# Nanobody mutations at a helix-and-strand site on acylphosphatase

This site on a bacterial acylphosphatase posed a problem of mixed chemistry. Its helices and strands carried nonpolar side chains among charged ones, and covering the former risked stripping water from the latter. The binder was a 123-residue nanobody (VHH). All structures and binding effects here came from computation, not measurement.

Target sequence: MEQLHCWIRGRVQGVWFRASTRNEGAQLGLTGWARNLADGRVEVVAQGERERLEAFLAWLHQGPPGARVDGVESHWEPVGEELAEFGVRT

Starting nanobody: EVQLLESGGGEVQPGGSLRLSCAASGFTVSDNIMSWYRQAPGKQREWVSTITRSGFTSYAESVKGRFTISRDNAKNTLYLQMSSLRAEDTAVYYCARLDIRPRGDPIVSYLVWGQGTLVTVKP

In silico complex, binder last:
């Protein structure tokens, strides 16, 4: 169990990015959350097995139709609170 | 020097099959997260498939059951086996390496792209 913490910049708000991220994360068997930041970025935390987190990270560089991802910053972190699902946060 | 060279594109009939290849140099395919993306004329780039370092594979919903990503470590080559091709699969297909640095100070992941290979599925 590892934790990946990401910040996604680009045209990523108002394009269903958070909901699509939730769906992709859950499909990969990950837990976590996605939220919009005031500066226009999307913040994502994902927890699970490293190989699934790596596949998830590859997806984040594209996102859903309608999004334009200009960059992804990521950190591998210790798992703090274990999350029960992949959700959307405010 | 890192290089990715895609090949195997061409014209096919609907329902047909193609195998795309991506010859890699300057790095080891099995030590990296490798992906296929595609871009149809006038459309946004779309993620297709990823194979992780451990060999875990994932696919876009639009290609599940029809496409298979794989690699040959002896040849340092990534593959995409495509079957049951449809007109909407027409695109330039790109091999990509996701470069992830070890844990530490800010880590930026970025994609390293090949030149692409054109797949045309005839109407």
């Amino acid at each position: 169990m590892e934790q990946l913490h990401c910040w996604i910049r680009g045209r990523v708000q108002g394009v269903w990015f958070r909901a699509s991220t939730r769906n992709e994360g859950a499909q990969l068997g990950l837990t976590g959350w996605a939220r919009n930041l005031a500066d226009g970025r999307v913040e994502v935390v994902a927890q699970g097995e490293r190989e699934r987190l790596e596949a998830f990270l590859a997806w984040l560089h594209q996102g859903p139709p309608g999004a334009r991802v200009d960059g992804v910053e990521s950190h591998w972190e210790p798992v703090g609170e274990e999350l029960a699902e992949f959700g959307v946060r405010t | 020097e890192v290089q990715l060279l895609e090949s195997g594109g061409g014209e096919v009939q609907p329902g047909g099959s193609l195998r795309l290849s991506c010859a890699a140099s300057g790095f080891t395919v099995s030590d990296n997260i490798m992906s296929w993306y595609r871009q149809a004329p006038g459309k946004q780039r779309e993620w297709v498939s990823t194979i992780t370092r451990s060999g875990f594979t994932s696919y876009a919903e639009s290609v599940k059951g029809r496409f298979t990503i794989s690699r040959d470590n002896a040849k340092n080559t990534l593959y995409l086996q495509m079957s049951s091709l449809r007109a909407e699969d027409t695109a330039v297909y790109y091999c990509a390496r996701l470069d992830i640095r070890p844990r530490g100070d800010p880590i930026v992941s970025y994609l390293v792209w090949g030149q692409g290979t054109l797949v045309t599925v005839k109407p």

Numbering is sequential along each chain and follows no antibody scheme. Each mutant was compared with the parent sequence, meaning the best design up to that point.

## 1. T52V

The binder's T52, in CDR2, rested against target helix residues E51 and A55. Set against the parent sequence, T52V was predicted to be a stronger binder, and it was carried forward. Valine kept both contacts and added E54. Replacing a hydroxyl with a methyl probably suited the alanine and the glutamates' carbon stems.

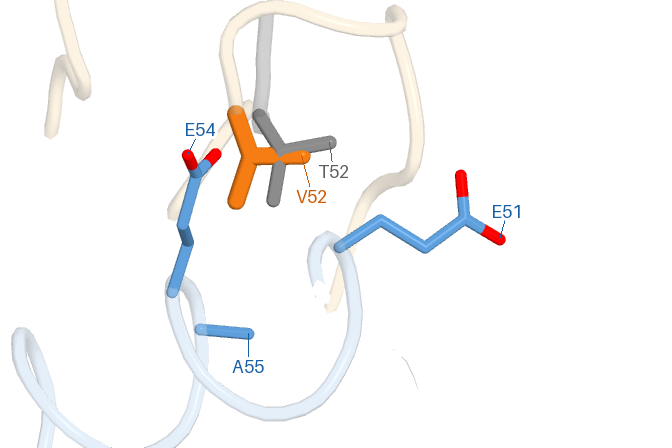
T52V, with the old side chain in gray, the new one in orange and target residues E51, E54 and A55 in blue. In every panel, a dashed line is a polar contact in that particular model; the description keeps to bonds found in a majority of the models.

## 2. S58H

S58 in CDR2 only grazed the target's A55. Versus the parent sequence, S58H bound better in the prediction and was kept. Histidine lay against target L28 and A55 and hydrogen-bonded to E24, apparently spanning a gap too wide for serine.

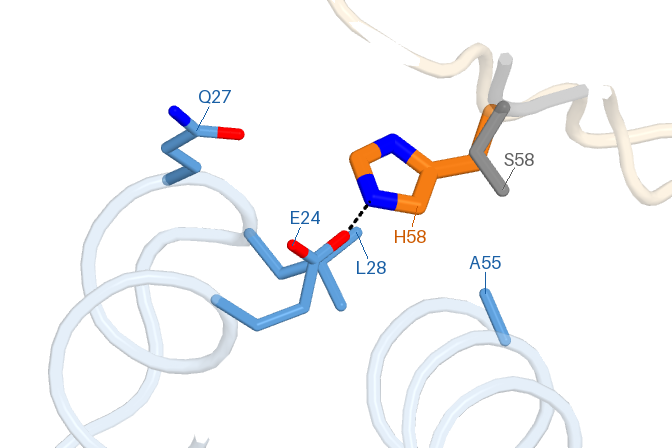
S58H with target residues E24, Q27, L28 and A55.

## 3. T50I

T50 in CDR2 sat against target A58. With T50I engineered in, the nanobody was predicted to be an essentially unchanged partner, so threonine stayed. Isoleucine touched target A55, A58 and W59, and binder P106 met target S74, but the added packing brought no evident benefit.

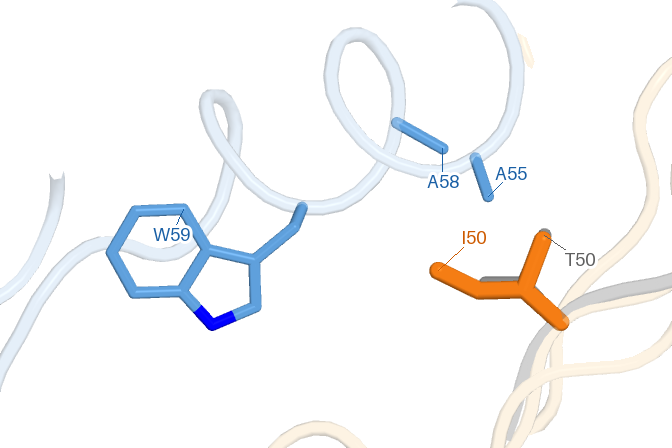
T50I with target residues A55, A58 and W59.

## 4. V108R

V108 in CDR3 leaned on the target's strand residue E73. Placed in the parent sequence, V108R seemed highly unfavorable to computed binding and was dropped. Arginine found no lasting contact, the nanobody shifted, and its S109 lost the hydrogen bonds to target H61. Valine favors an extended backbone and may have kept this stretch aligned.

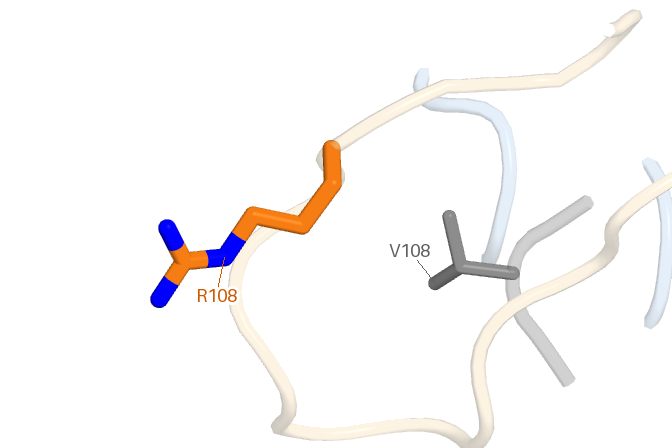
V108R, with the old binder laid onto the new pose.

## 5. H58L

The binder's H58 hydrogen-bonded to target E24 and touched L28 and A55. With H58L, predicted binding got far worse, and histidine was retained. Leucine merely brushed E24 and A55. Binder I100 gained contact with target L57, but the framework's Q44 and W47 lost target G66 and W59, respectively. Losing the bond to E24 was a likely cause.

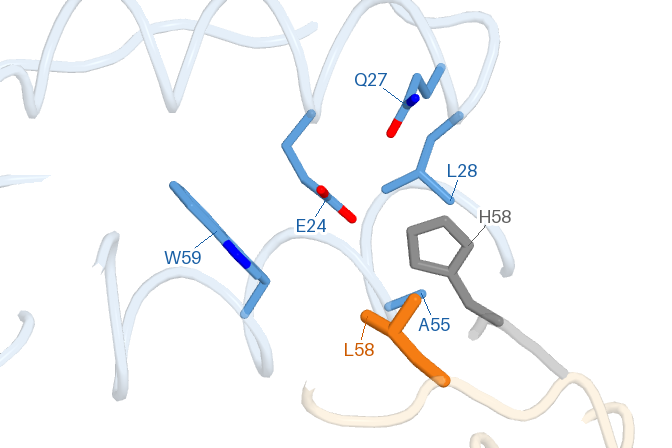
H58L with target residues E24, Q27, L28, A55 and W59.

## 6. H58F

H58F put a nonpolar ring in place of the same histidine, the partner of target E24, L28 and A55. This mutant was modelled as a much weaker binder than the parent sequence and was discarded. Phenylalanine touched target L28, E51, R52 and A55 but could not hydrogen-bond to E24. Binder Q44 traded its bond to target G66 for contact with P65, while binder W47 and V52 lost packing. A ring alone apparently could not replace histidine's polar nitrogens.

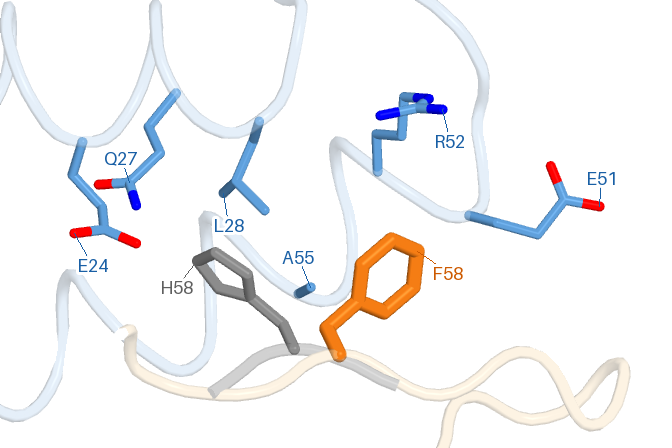
H58F with target residues E24, Q27, L28, E51, R52 and A55.

## 7. P106R

P106 in CDR3 made only glancing contact with target E73 and S74. Versus the parent sequence, P106R was predicted to bind better, and it joined T52V+S58H. Arginine lay along target W7, E73 and H75 and formed a salt bridge with E73. The backbone of binder D105 also bonded to H75, and binder I107 settled against S74. Reach, charge and release of proline's backbone constraint may all have contributed.

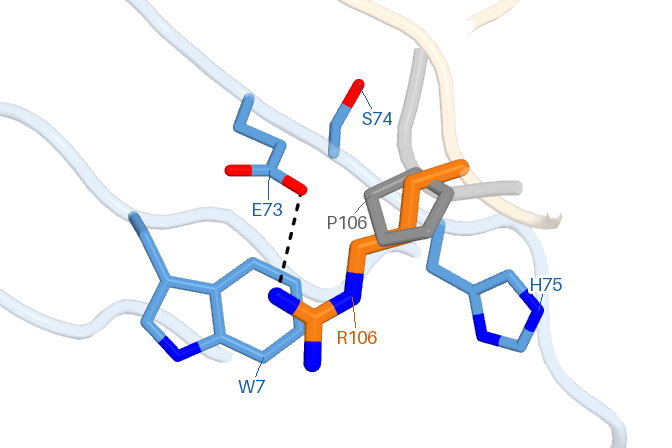
P106R with target residues W7, E73, S74 and H75.

## 8. T50V

In the new parent sequence, binder T50 scarcely reached target A58. T50V seemed inconsequential for predicted binding and was not adopted. Valine rested on target A55, and the result suggested that threonine's hydroxyl mattered little.

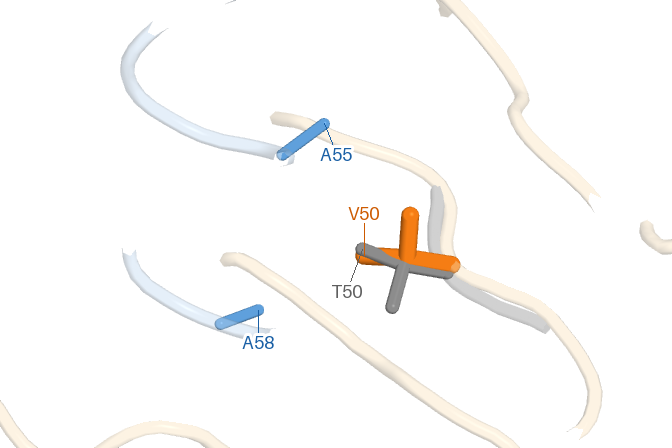
T50V with target residues A55 and A58.

## 9. Y110Q

Y110 in CDR3 only skimmed target H61. With Y110Q, computed binding stayed about where it was, and tyrosine remained. Glutamine's contact with H61 was just as faint, so neither side chain appeared to carry much of the interface.

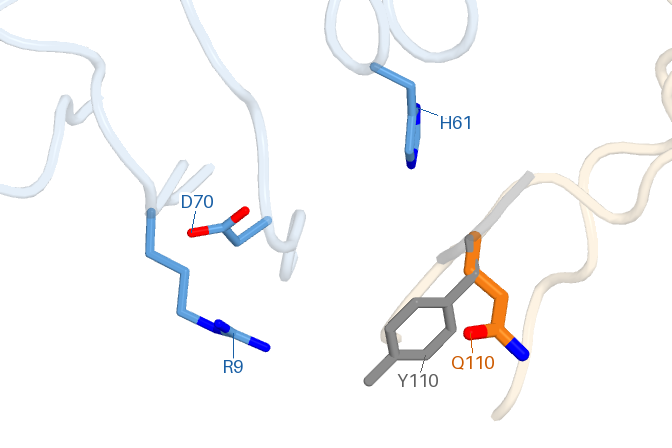
Y110Q with target residues R9, H61 and D70.

## 10. V52K

The binder's V52 nestled among target E51, E54 and A55. With V52K built in, the nanobody was predicted to be a far looser partner, so valine stayed. The mutant could not be placed reliably on the target, leaving its contacts unknown. Lysine may have been too long for this spot, despite the nearby acids.

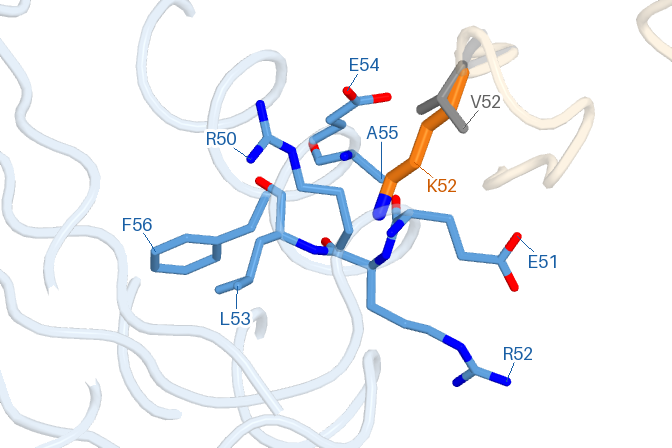
V52K laid onto the earlier design's pose, with target residues R50 through F56.

## 11. S109F

S109 in CDR3 hydrogen-bonded to target H61 through both side chain and backbone, and paired with the backbone of target V72. Set against the parent sequence, S109F was a far weaker binder in the prediction and was rejected. Phenylalanine touched target L57, H61 and S74, but those hydrogen bonds were gone. Its bulk probably prevented the close approach they required.

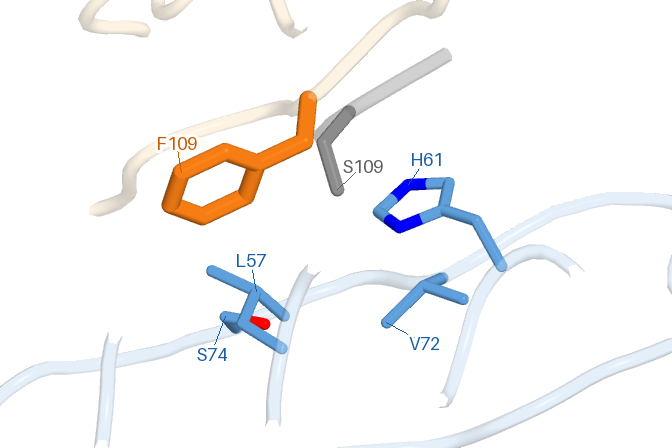
S109F with target residues L57, H61, V72 and S74.

## 12. R106Y

The binder's R106 contacted target W7 and H75 and was salt-bridged to E73. R106Y was computed to bind about as well as the parent sequence, which kept arginine. Tyrosine retained W7 and H75 without E73, suggesting that covering those rings could suffice without a salt bridge.

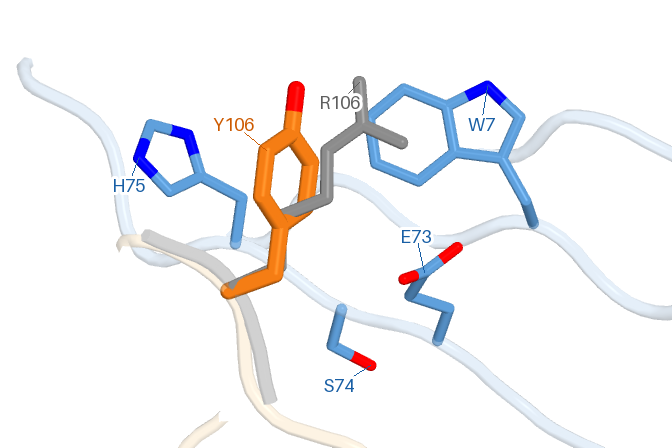
R106Y with target residues W7, E73, S74 and H75.

## 13. I107H

I107 in CDR3 rested on target S74, and their backbones shared a hydrogen bond. Introducing I107H left the nanobody a comparable partner in the prediction, and isoleucine stayed. Histidine kept only the backbone bond, implying that the side-chain packing was dispensable.

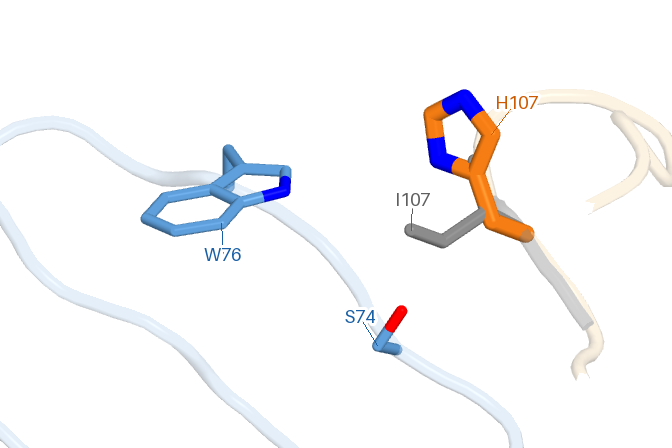
I107H with target residues S74 and W76.

## 14. I107Y

I107Y replaced the same isoleucine, which touched and bonded to target S74, with a large aromatic. The mutation appeared to matter little for modelled binding and was not kept. Tyrosine preserved the backbone bond and reached target W76, perhaps trading one minor contact for another.

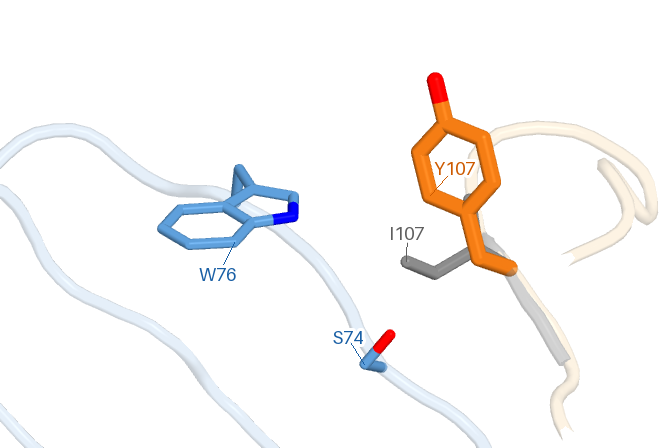
I107Y with target residues S74 and W76.

## 15. T50W

The binder's T50 lay in marginal contact with target A58. With T50W, predicted binding fell sharply, and the mutation was dropped. Tryptophan sat against A58, and the contacts did not explain the loss. Since valine and isoleucine were tolerated, excess size was a plausible cause.

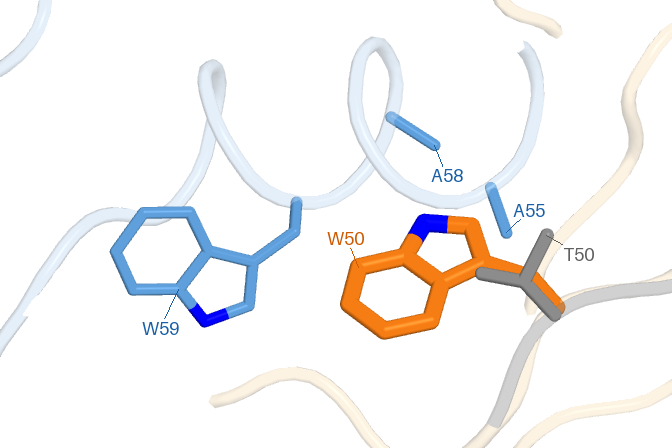
T50W with target residues A55, A58 and W59.

## 16. F56R

F56 in CDR2 covered target L28, E51, R52 and A55. The F56R mutant was predicted to be a much weaker binder than the parent sequence and was set aside. Arginine formed salt bridges with target E49 and E51 but approached the positively charged R52. Binder Y37 and W47 also lost their packing against target Q62, as did binder V52 against target E54. The ion pairs apparently could not offset the repulsion and lost nonpolar contact.

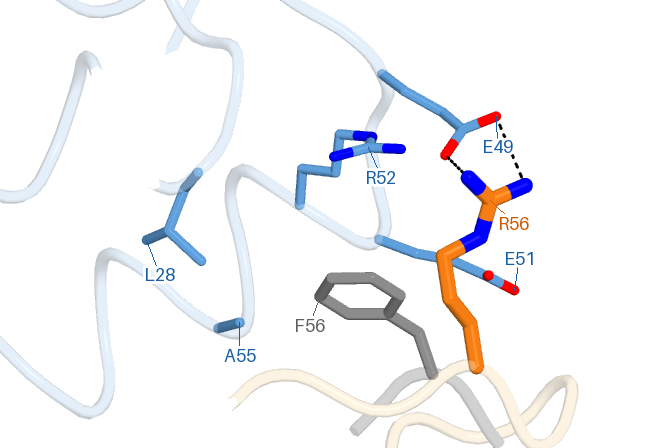
F56R with target residues L28, E49, E51, R52 and A55.

## 17. L111I

L111 in CDR3 lay against target H61. Versus the parent sequence, L111I bound about equally well in the computation, and leucine was retained. Isoleucine made the same contact, so the position of the branch seemed unimportant.

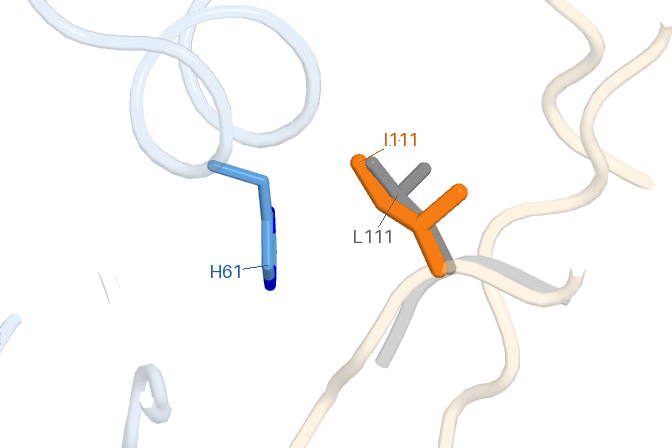
L111I with target residue H61.

## 18. I107V

The binder's I107 met target S74 through packing and a backbone bond. With I107V engineered in, the nanobody was expected to be much the same partner, and the parent sequence stood. Valine preserved both interactions, which likely made isoleucine's extra carbon unnecessary.

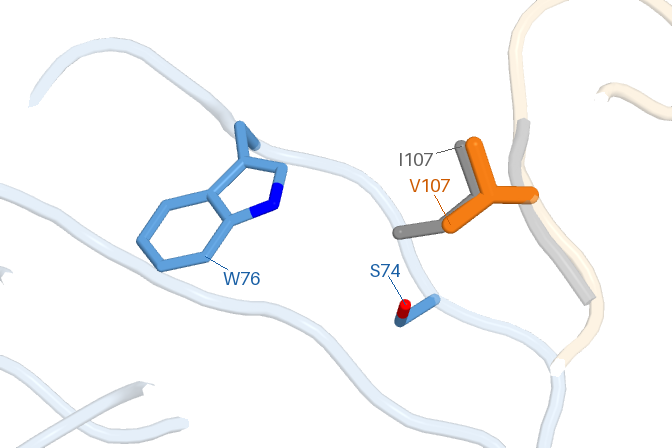
I107V with target residues S74 and W76.

## 19. S109D

The binder's S109 held hydrogen bonds to target H61 and V72. S109D seemed unfavorable to predicted binding and was not carried forward. Aspartate kept the V72 backbone bond and bonded to target S74, but touched H61 without bonding to it. Binder R45, T50 and H58 gained contacts, while I107 lost its packing against S74. As with phenylalanine, losing the H61 bonds probably outweighed the additions.

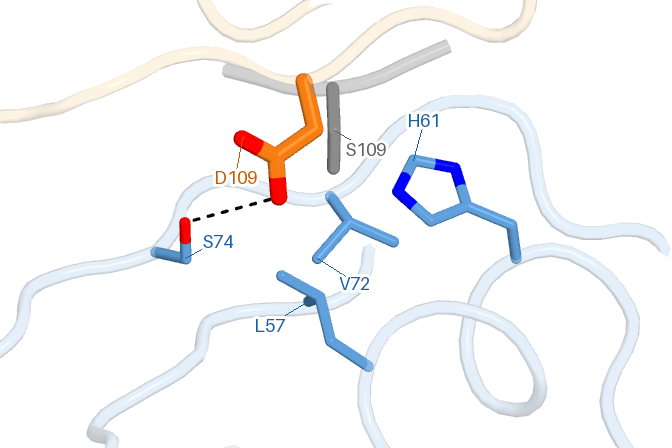
S109D with target residues L57, H61, V72 and S74.

## The final design and what the target favored

The best design was T52V+S58H+P106R. It was predicted to bind far better than the start, with a confidently modelled interface.

Final nanobody: EVQLLESGGGEVQPGGSLRLSCAASGFTVSDNIMSWYRQAPGKQREWVSTIVRSGFTHYAESVKGRFTISRDNAKNTLYLQMSSLRAEDTAVYYCARLDIRPRGDRIVSYLVWGQGTLVTVKP

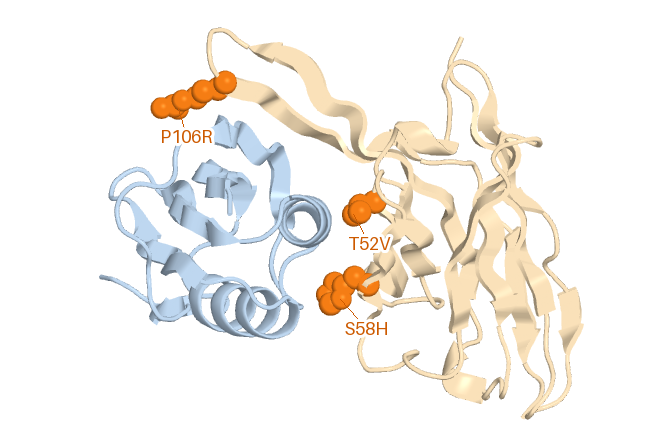
The final complex, with the target in pale blue, the binder in pale orange and side chains that differ from the start as orange spheres.

Against the target's helices, the predictions favored a CDR2 with compact, nonpolar valine at 52, phenylalanine at 56 over target L28 and A55, and histidine at 58 to bond with target E24. Position 50 accepted threonine, valine or isoleucine. The framework's Y37, R45 and W47 met target Q62, but were never varied.

Along the target's strands, the predictions favored a CDR3 with arginine or tyrosine at 106 to cover target W7 and H75, valine at 108, and serine at 109 to bond with target H61 and V72. Binder position 107 seemed to work mainly through its backbone, and 110 and 111 tolerated the one change tried at each.

The predictions disfavored bulky aromatics at binder positions 50 and 109, aspartate at 109, nonpolar replacements at 58, and long cations at 52, 56 or 108. A nearby target glutamate was not, by itself, a reason to add positive charge.